User: My target is a DUF3617 family protein from Craterilacuibacter: MRRFAPALLFALASPVFAASPMQPGLWEITTTIQIPGVKTDTPPVTARQCFSPAQLKETGHPLPASPGCTITDSKHSGEITRWQMQCKMENSVMNATGEIHYSAQSYQGSARFSDSSGKKTETVVHRYSGKRLGACP

My starting design is a 72-residue minibinder: MSLFEQFKEKLRRMMERTDNSEQRRVLQRMLEILEKVFDKLKEDDDDERVGRSILEKLIFMLEGILEKFINQ

Here is the predicted structure of the unmutated complex.
């Protein structure tokens, strides 16, 4: 007698990533940079970027990946994203930590870039803000 | 040519490429700020490593941002 074995559906449990709270669409991103020892911040620089759902799932924040950089930690909790990044430069390693606070149509955040020593006198601070303009063209 | 001088020349070429006067004013102001950082390097031997470290981080972060700025 052959007994009918029920087919076992193996649901592969994928690792669950906390989704980025950032809305897909066309964003206008403004950046200023604070330089230690220089009293005036850099002038605001504004650029537009389209973020697809796939891009936000992959990166989780609006900063473009740079060559030689690896995101070493990324956590989304509610409307806040905290991340860490390490960049290998020609003769040094740069570490970055960032925090971004989202609302439905905007964000504000900053990232601190330092060498491996973490000295504040060598820390450059990037401040970012974003405003959603609508759907991507 | 040093990394700093190469980046300054890149900024000047960006200013030549753009027809937008607002973009040109922003690039000119950026160049002025970089010159101040560079002058700090030359005038204070005790701060040379610190000033160079700051400048390298600044250039690293600005290269992509400014290209998007002038092409938008």

Where do they meet?

Advisor: The binder's third helix lies across target strands bearing the hydrophobic Ile33, Val45, Met94, Phe113 and Val124, with acidic Asp115 and Glu122 at one end. Its second helix meets the target loop running from Ile35 to Pro44. All structures and binding outcomes here are computed, not measured. Each variant is compared with the parent, the best design so far. Substituted residues are always the binder's, and the partners they touch are the target's.

User: What happens with asparagine in place of Val37 and tyrosine in place of Phe69?

Advisor: Val37 touches target Ile35, and Phe69 rests on Val45. Predicted affinity is essentially unchanged, so the parent stays. Asn37 meets Val38 instead, while Tyr69 keeps Val45, suggesting that either aromatic ring can serve there.

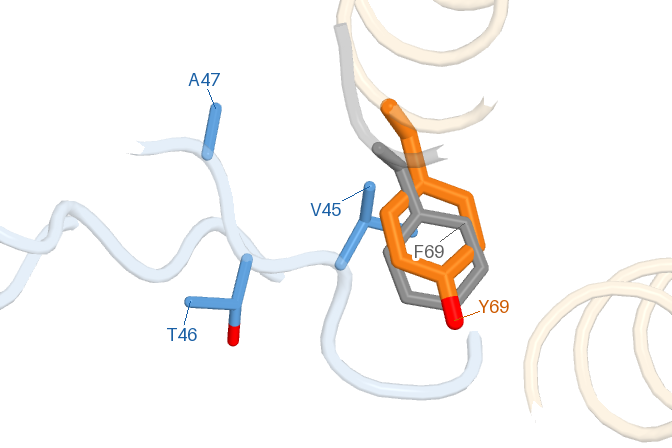
Tyrosine (orange) in place of Phe69 (gray), with target Val45, Thr46 and Ala47 in blue. Here and below, any dashes link polar atoms that lie close in one sampled model; the text goes by what most predictions agree on, which may be fewer bonds.

User: And arginine in place of Lys57, with leucine in place of Phe60?

Advisor: Lys57 lies against target Met94, Phe113 and Val124, and Phe60 against Cys69, Cys87 and Met89, among others. Predicted affinity falls sharply. The variant cannot be placed reliably, so no contacts explain the loss.

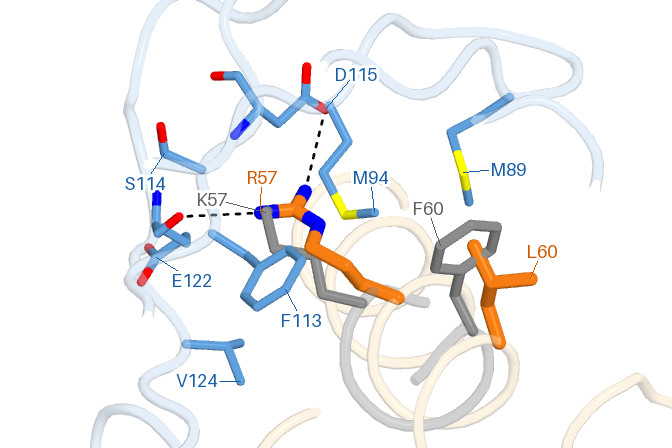
Arginine in place of Lys57 and leucine in place of Phe60, with target Met89, Met94 and Phe113.

User: What about leucine in place of Arg29 and threonine in place of Arg49?

Advisor: Arg29 leans on target Pro43, and Arg49 forms salt bridges with Asp115 and Glu122. This variant is far less likely to bind, by the model. Its position is uncertain, but removing the acidic pair's positive partner may contribute.

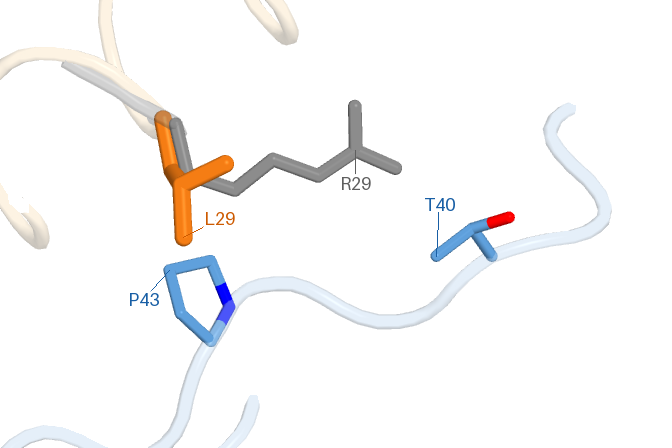
Leucine in place of Arg29, overlaid on the parent's pose, with target Thr40 and Pro43.

User: Tyrosine in place of Ser53 and methionine in place of Gln72?

Advisor: Ser53 grazes target Asp115 and Glu122, while Gln72 hydrogen-bonds to the Arg48 backbone. Predicted affinity falls steeply, and no dependable pose emerges. Methionine lacks glutamine's bonding amide and tyrosine may crowd the acids, but neither cause is isolated.

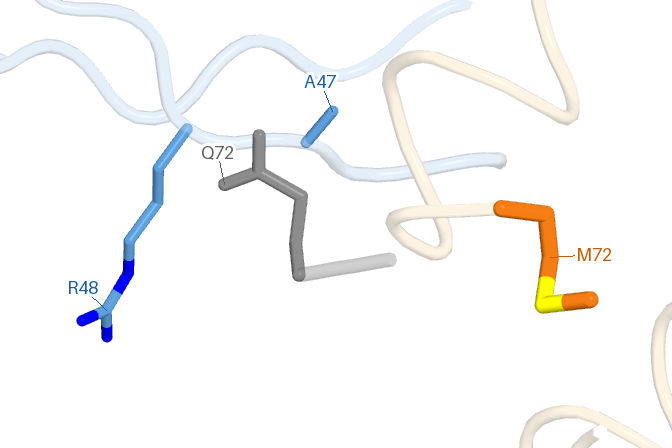
Methionine in place of Gln72, overlaid on the parent's pose, with target Ala47 and Arg48.

User: How about arginine in place of Lys57, phenylalanine in place of Leu58 and arginine in place of Leu62?

Advisor: Lys57 covers the target's Phe113 patch, and both leucines touch target Ile33. Predicted affinity falls. The binder shifts: Arg57 bonds to the Pro67 backbone, Phe58 takes over Phe113, and Arg62 bonds to Thr31 and Thr42. Binder Phe60 loses Ser66, Cys69 and Cys87, which may outweigh those gains.

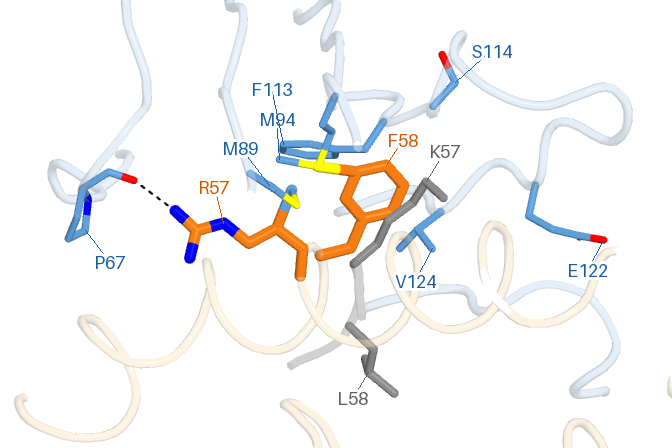
Arginine in place of Lys57 and phenylalanine in place of Leu58, with target Pro67, Met94 and Phe113.

User: What about alanine in place of Val37, arginine in place of Ser53 and glutamine in place of Lys68?

Advisor: Val37 touches target Ile35, Ser53 hardly reaches the acidic pair, and Lys68 hydrogen-bonds to Gln49. Predicted affinity rises, and this variant becomes the parent. Arg53 forms salt bridges with Asp115 and Glu122, Ala37 meets Ile35 and Val38, and Gln68 makes only faint contact. Charge pairing is the likeliest reason, though all three changed together.

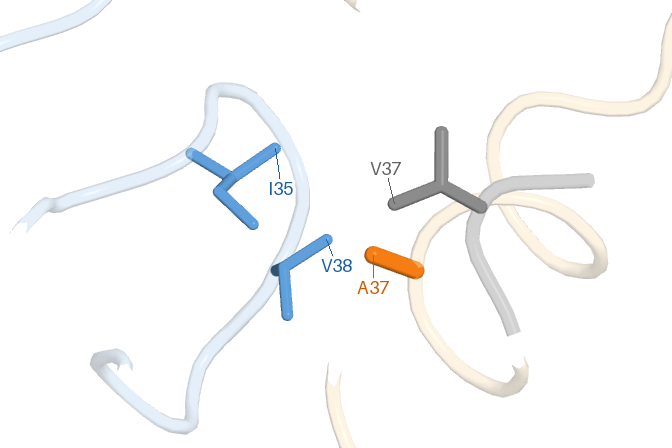
Alanine in place of Val37, with target Ile35 and Val38.

User: And methionine in place of both Arg53 and Leu66?

Advisor: Arg53 holds those salt bridges, and Leu66 sits on target Val45. By the model, binding becomes much less likely. Met66 keeps Val45, but Met53 only brushes Ser92, pointing to the lost charge pairing as the probable cost.

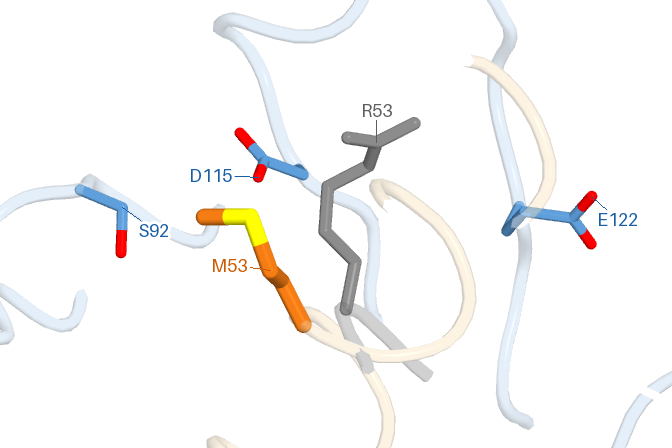
Methionine in place of Arg53, with target Ser92, Asp115 and Glu122.

User: Leucine in place of Ile54 and arginine in place of Leu62?

Advisor: Ile54 contacts target Pro36 and Glu122, and Leu62 contacts target Ile33. Predicted affinity falls. In a shifted pose, Leu54 moves to Val124 and Arg62 scarcely reaches Ile33. Both variants with Arg62 lose ground, hinting that charge suits this hydrophobic spot poorly.

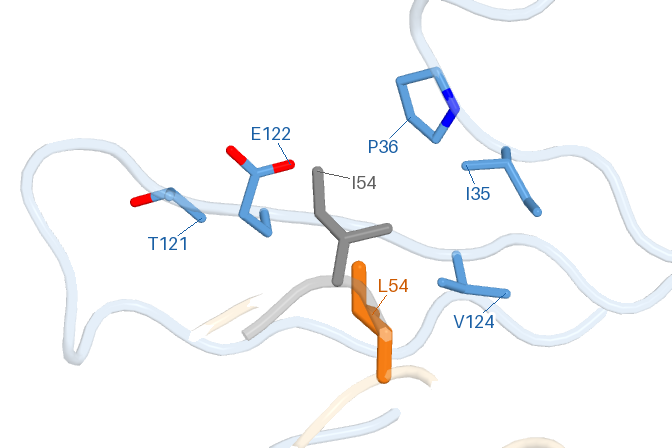
Leucine in place of Ile54, with target Pro36, Glu122 and Val124.

User: What comes of glutamate in place of the binder's Ile33, valine in place of Ala37 and serine in place of Gln72?

Advisor: Binder Ile33 lies on target Thr40, Thr42 and Pro43, Ala37 meets Ile35 and Val38, and Gln72 bonds to the backbone of Thr46 and Arg48. There is a large fall in predicted affinity. Val37 keeps its partners, but Glu33 retains only Pro43, and Ser72 loses the backbone bonds, probably being too short. Either loss could matter.

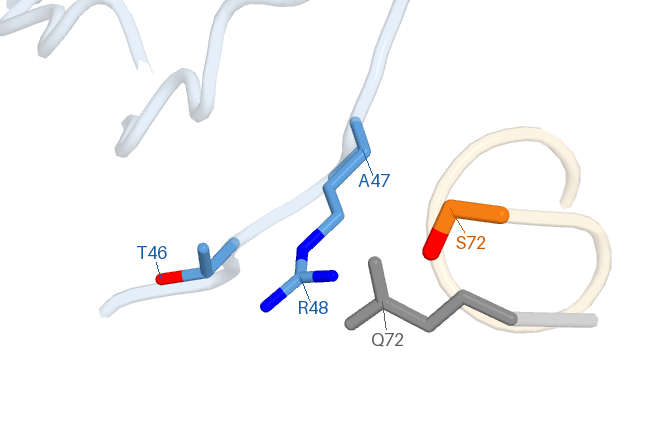
Serine in place of Gln72, with target Thr46, Ala47 and Arg48.

User: Tyrosine in place of Arg29, methionine in place of Val50 and lysine in place of Gln68?

Advisor: Arg29 touches target Pro43, Val50 touches Glu122, and Gln68 skims Ala47 and Gln49. The model makes this variant far less likely to bind. Without a trustworthy pose, the cause remains open.

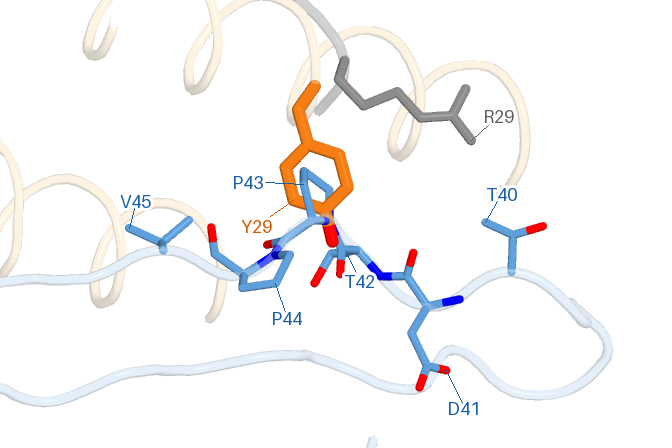
Tyrosine in place of Arg29, overlaid on the parent's pose, with target Thr40 through Val45.

User: How about alanine in place of Leu34 and glutamine in place of Lys40?

Advisor: Leu34 grazes target Ile35, and Lys40 rests on Gly37. Predicted affinity falls. Gln40 hydrogen-bonds to Lys39 and Thr40, but the binder moves and its Met30 leaves Thr42 and Pro43. The new bonds apparently fail to repay the lost packing.

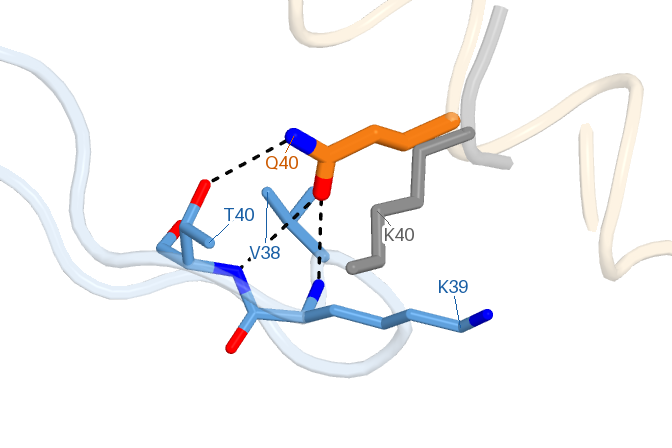
Glutamine in place of Lys40, with the parent overlaid on the new pose beside target Val38, Lys39 and Thr40.

User: And phenylalanine in place of Leu58, with valine in place of Ile65?

Advisor: Leu58 contacts target Ile33 and Ile35, while Ile65 contacts Thr31 and Val45. Predicted affinity falls sharply. Phe58 trades Ile35 for Val124 and His126, and Val65 touches only Pro64. Both remain hydrophobic, so size and shape seem to matter here.

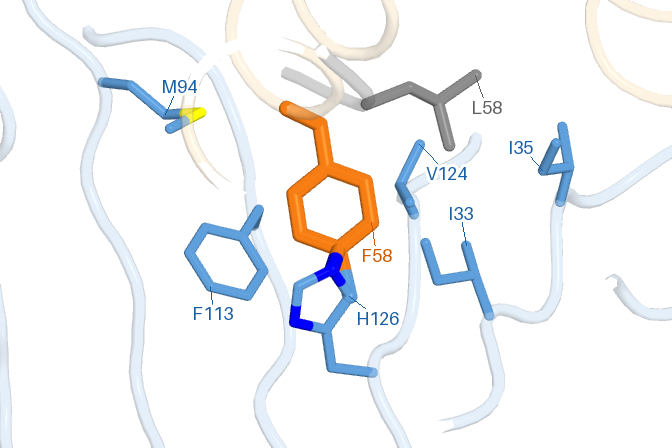
Phenylalanine in place of Leu58, with target Ile33, Ile35, Val124 and His126.

User: What about serine in place of Val50 and isoleucine in place of Lys57?

Advisor: Val50 touches target Glu122, and Lys57 bonds to that residue's backbone while lying across Met94, Phe113 and Val124. The variant is more likely to bind, by the model, and becomes the parent. Ser50 hydrogen-bonds to Glu122, Ile57 keeps the hydrophobic partners, and binder Arg53 gains backbone bonds. Each substitution plausibly suits its surroundings: a hydroxyl beside an acid, and an uncharged side chain on an oily patch.

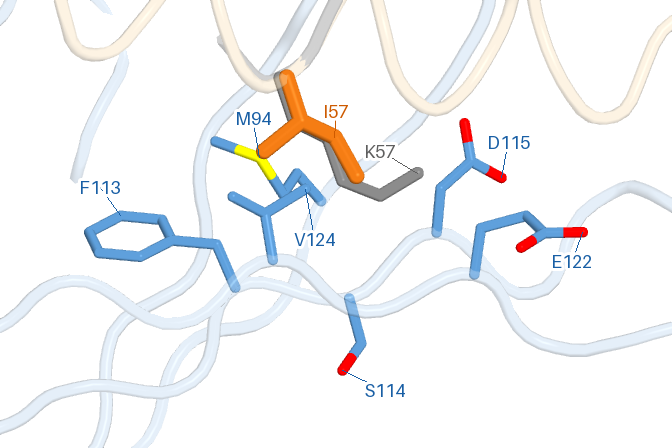
Isoleucine in place of Lys57, with target Met94, Phe113 and Val124.

User: Arginine in place of Leu34 and methionine in place of Phe69?

Advisor: Leu34 has only a glancing contact with target Ile35, and Phe69 covers Val45. Predicted affinity falls a long way, leaving no reliable placement. Leu34 may support the binder's own fold, but the contacts cannot establish that.

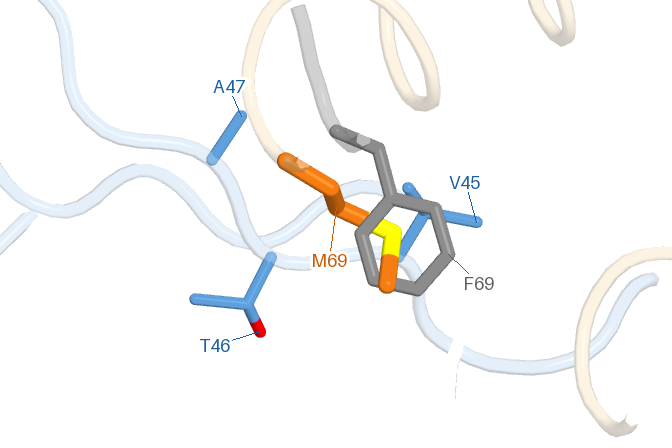
Methionine in place of Phe69, overlaid on the parent's pose, with target Val45, Thr46 and Ala47.

User: What happens with alanine in place of Lys40 and serine in place of Asp46?

Advisor: Lys40 now just brushes target Gly37, and Asp46, in a binder loop, has no lasting partner. Binding is less likely, by the model. Neither new residue engages much, yet the pose shifts and binder Met30 loses Thr42 and Pro43, suggesting an indirect effect.

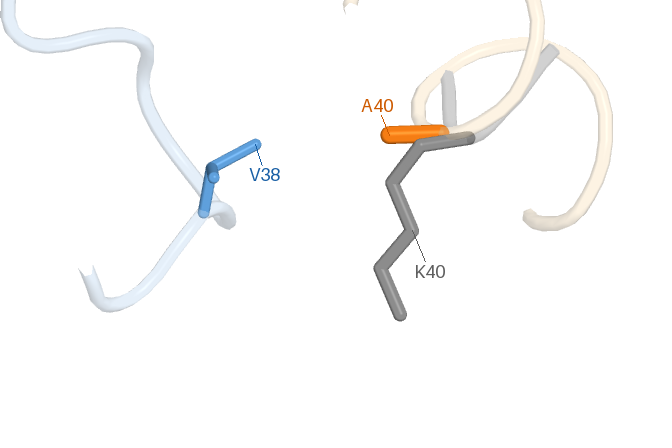
Alanine in place of Lys40, with the parent overlaid on the new pose beside target Val38.

User: Glutamine in place of Phe60 and isoleucine in place of Met61?

Advisor: Phe60 lies against target Ser66, Cys69, Cys87 and Met94, and Met61 against target Ile33, Phe113, Val124 and His126. Predicted affinity rises, and both substitutions pass into the parent. Gln60 hydrogen-bonds to the Lys88 backbone, Ile61 keeps all but Val124, and binder Arg52 gains a salt bridge with Glu90. These polar links may more than replace the ring's packing, though neither substitution is tested alone.

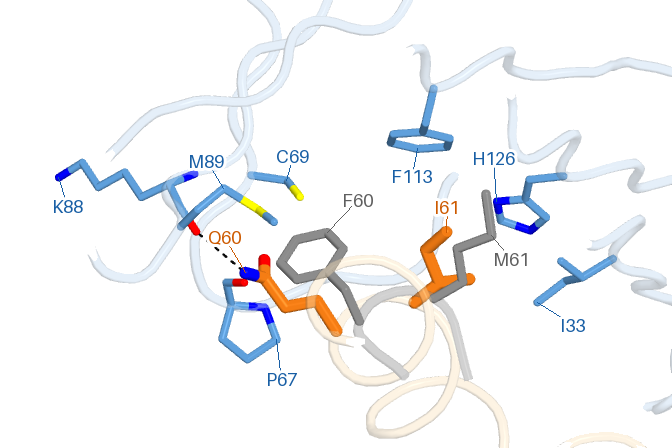
Glutamine in place of Phe60 and isoleucine in place of Met61, with target Ile33, Lys88, Phe113 and His126.

User: And threonine in place of Ser50, with alanine in place of Glu56?

Advisor: Ser50 now hydrogen-bonds to target Asp115, while Glu56 touches Met89 and the like-charged Glu90. Predicted affinity falls. Thr50 touches Asp115 without bonding, Ala56 hardly reaches Met89, and binder Gln60 loses its backbone bond. Those losses seem to outweigh any relief from charge repulsion.

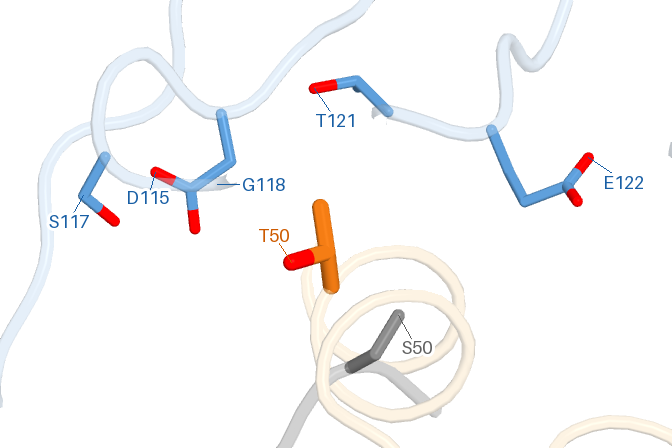
Threonine in place of Ser50, with target Asp115, Ser117 and Glu122.

User: How about tryptophan in place of both Gly64 and Gln68?

Advisor: Gly64 skims target Ala65, while Gln68 now touches Ala47 and bonds to the Arg48 backbone. The model rates this variant less likely to bind. Trp64 spreads over Pro64, Cys69, Phe113 and their neighbours, and Trp68 reaches Pro62. However, the binder shifts and its Val26 and Met30 leave Pro43, so the bulky rings may gain contacts at the expense of the existing fit.

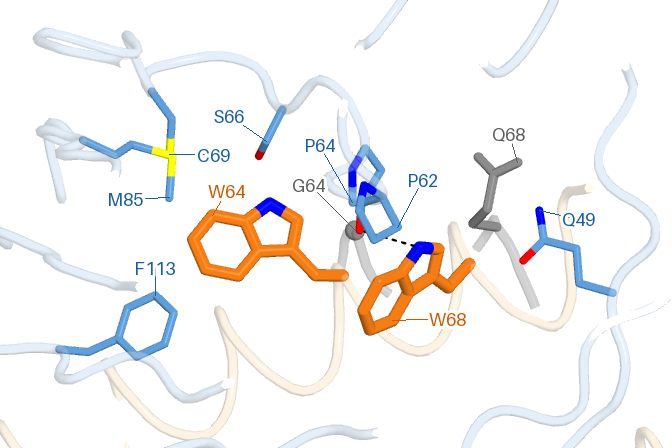
Tryptophan in place of Gly64 and Gln68, with the parent overlaid on the new pose beside target Pro62, Pro64 and Phe113.

User: Which design is best overall?

Advisor: The current parent, whose predicted affinity is far above the starting design's and whose interface is modelled with confidence. It carries Ala37, Ser50, Arg53, Ile57, Gln60, Ile61 and Gln68: MSLFEQFKEKLRRMMERTDNSEQRRVLQRMLEILEKAFDKLKEDDDDERSGRRILEILIQILEGILEQFINQ

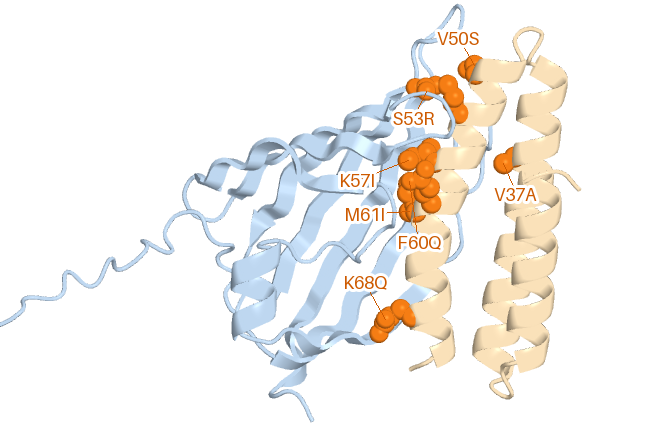
The final complex, with the target pale blue, the binder pale orange and side chains that differ from the start as orange spheres.

User: What does this target want from a binder?

Advisor: Because substitutions come in groups, each position's preference is an inference. The predictions favor branched aliphatic side chains at binder positions 54, 57, 58, 61, 62 and 65, covering the target's surface around Ile33, Val45, Met94, Phe113 and Val124. On the second helix, binder Val26, Met30, Ile33 and Ala37 supply nonpolar packing against the target loop.

Around that core they favor polar partners: arginine at 53 and serine at 50 for target Asp115, arginine at 52 for Glu90, and glutamines at 60, 68 and 72 for the target's backbone.

They disfavor variants that remove the positive charge at 49 or 53, put arginine at 57 or 62, place large rings at 58, 64 or 68, or shorten 65 or 72. New contacts also tend to bring no predicted benefit when they come with a shift that pulls binder Met30 off target Thr42 and Pro43.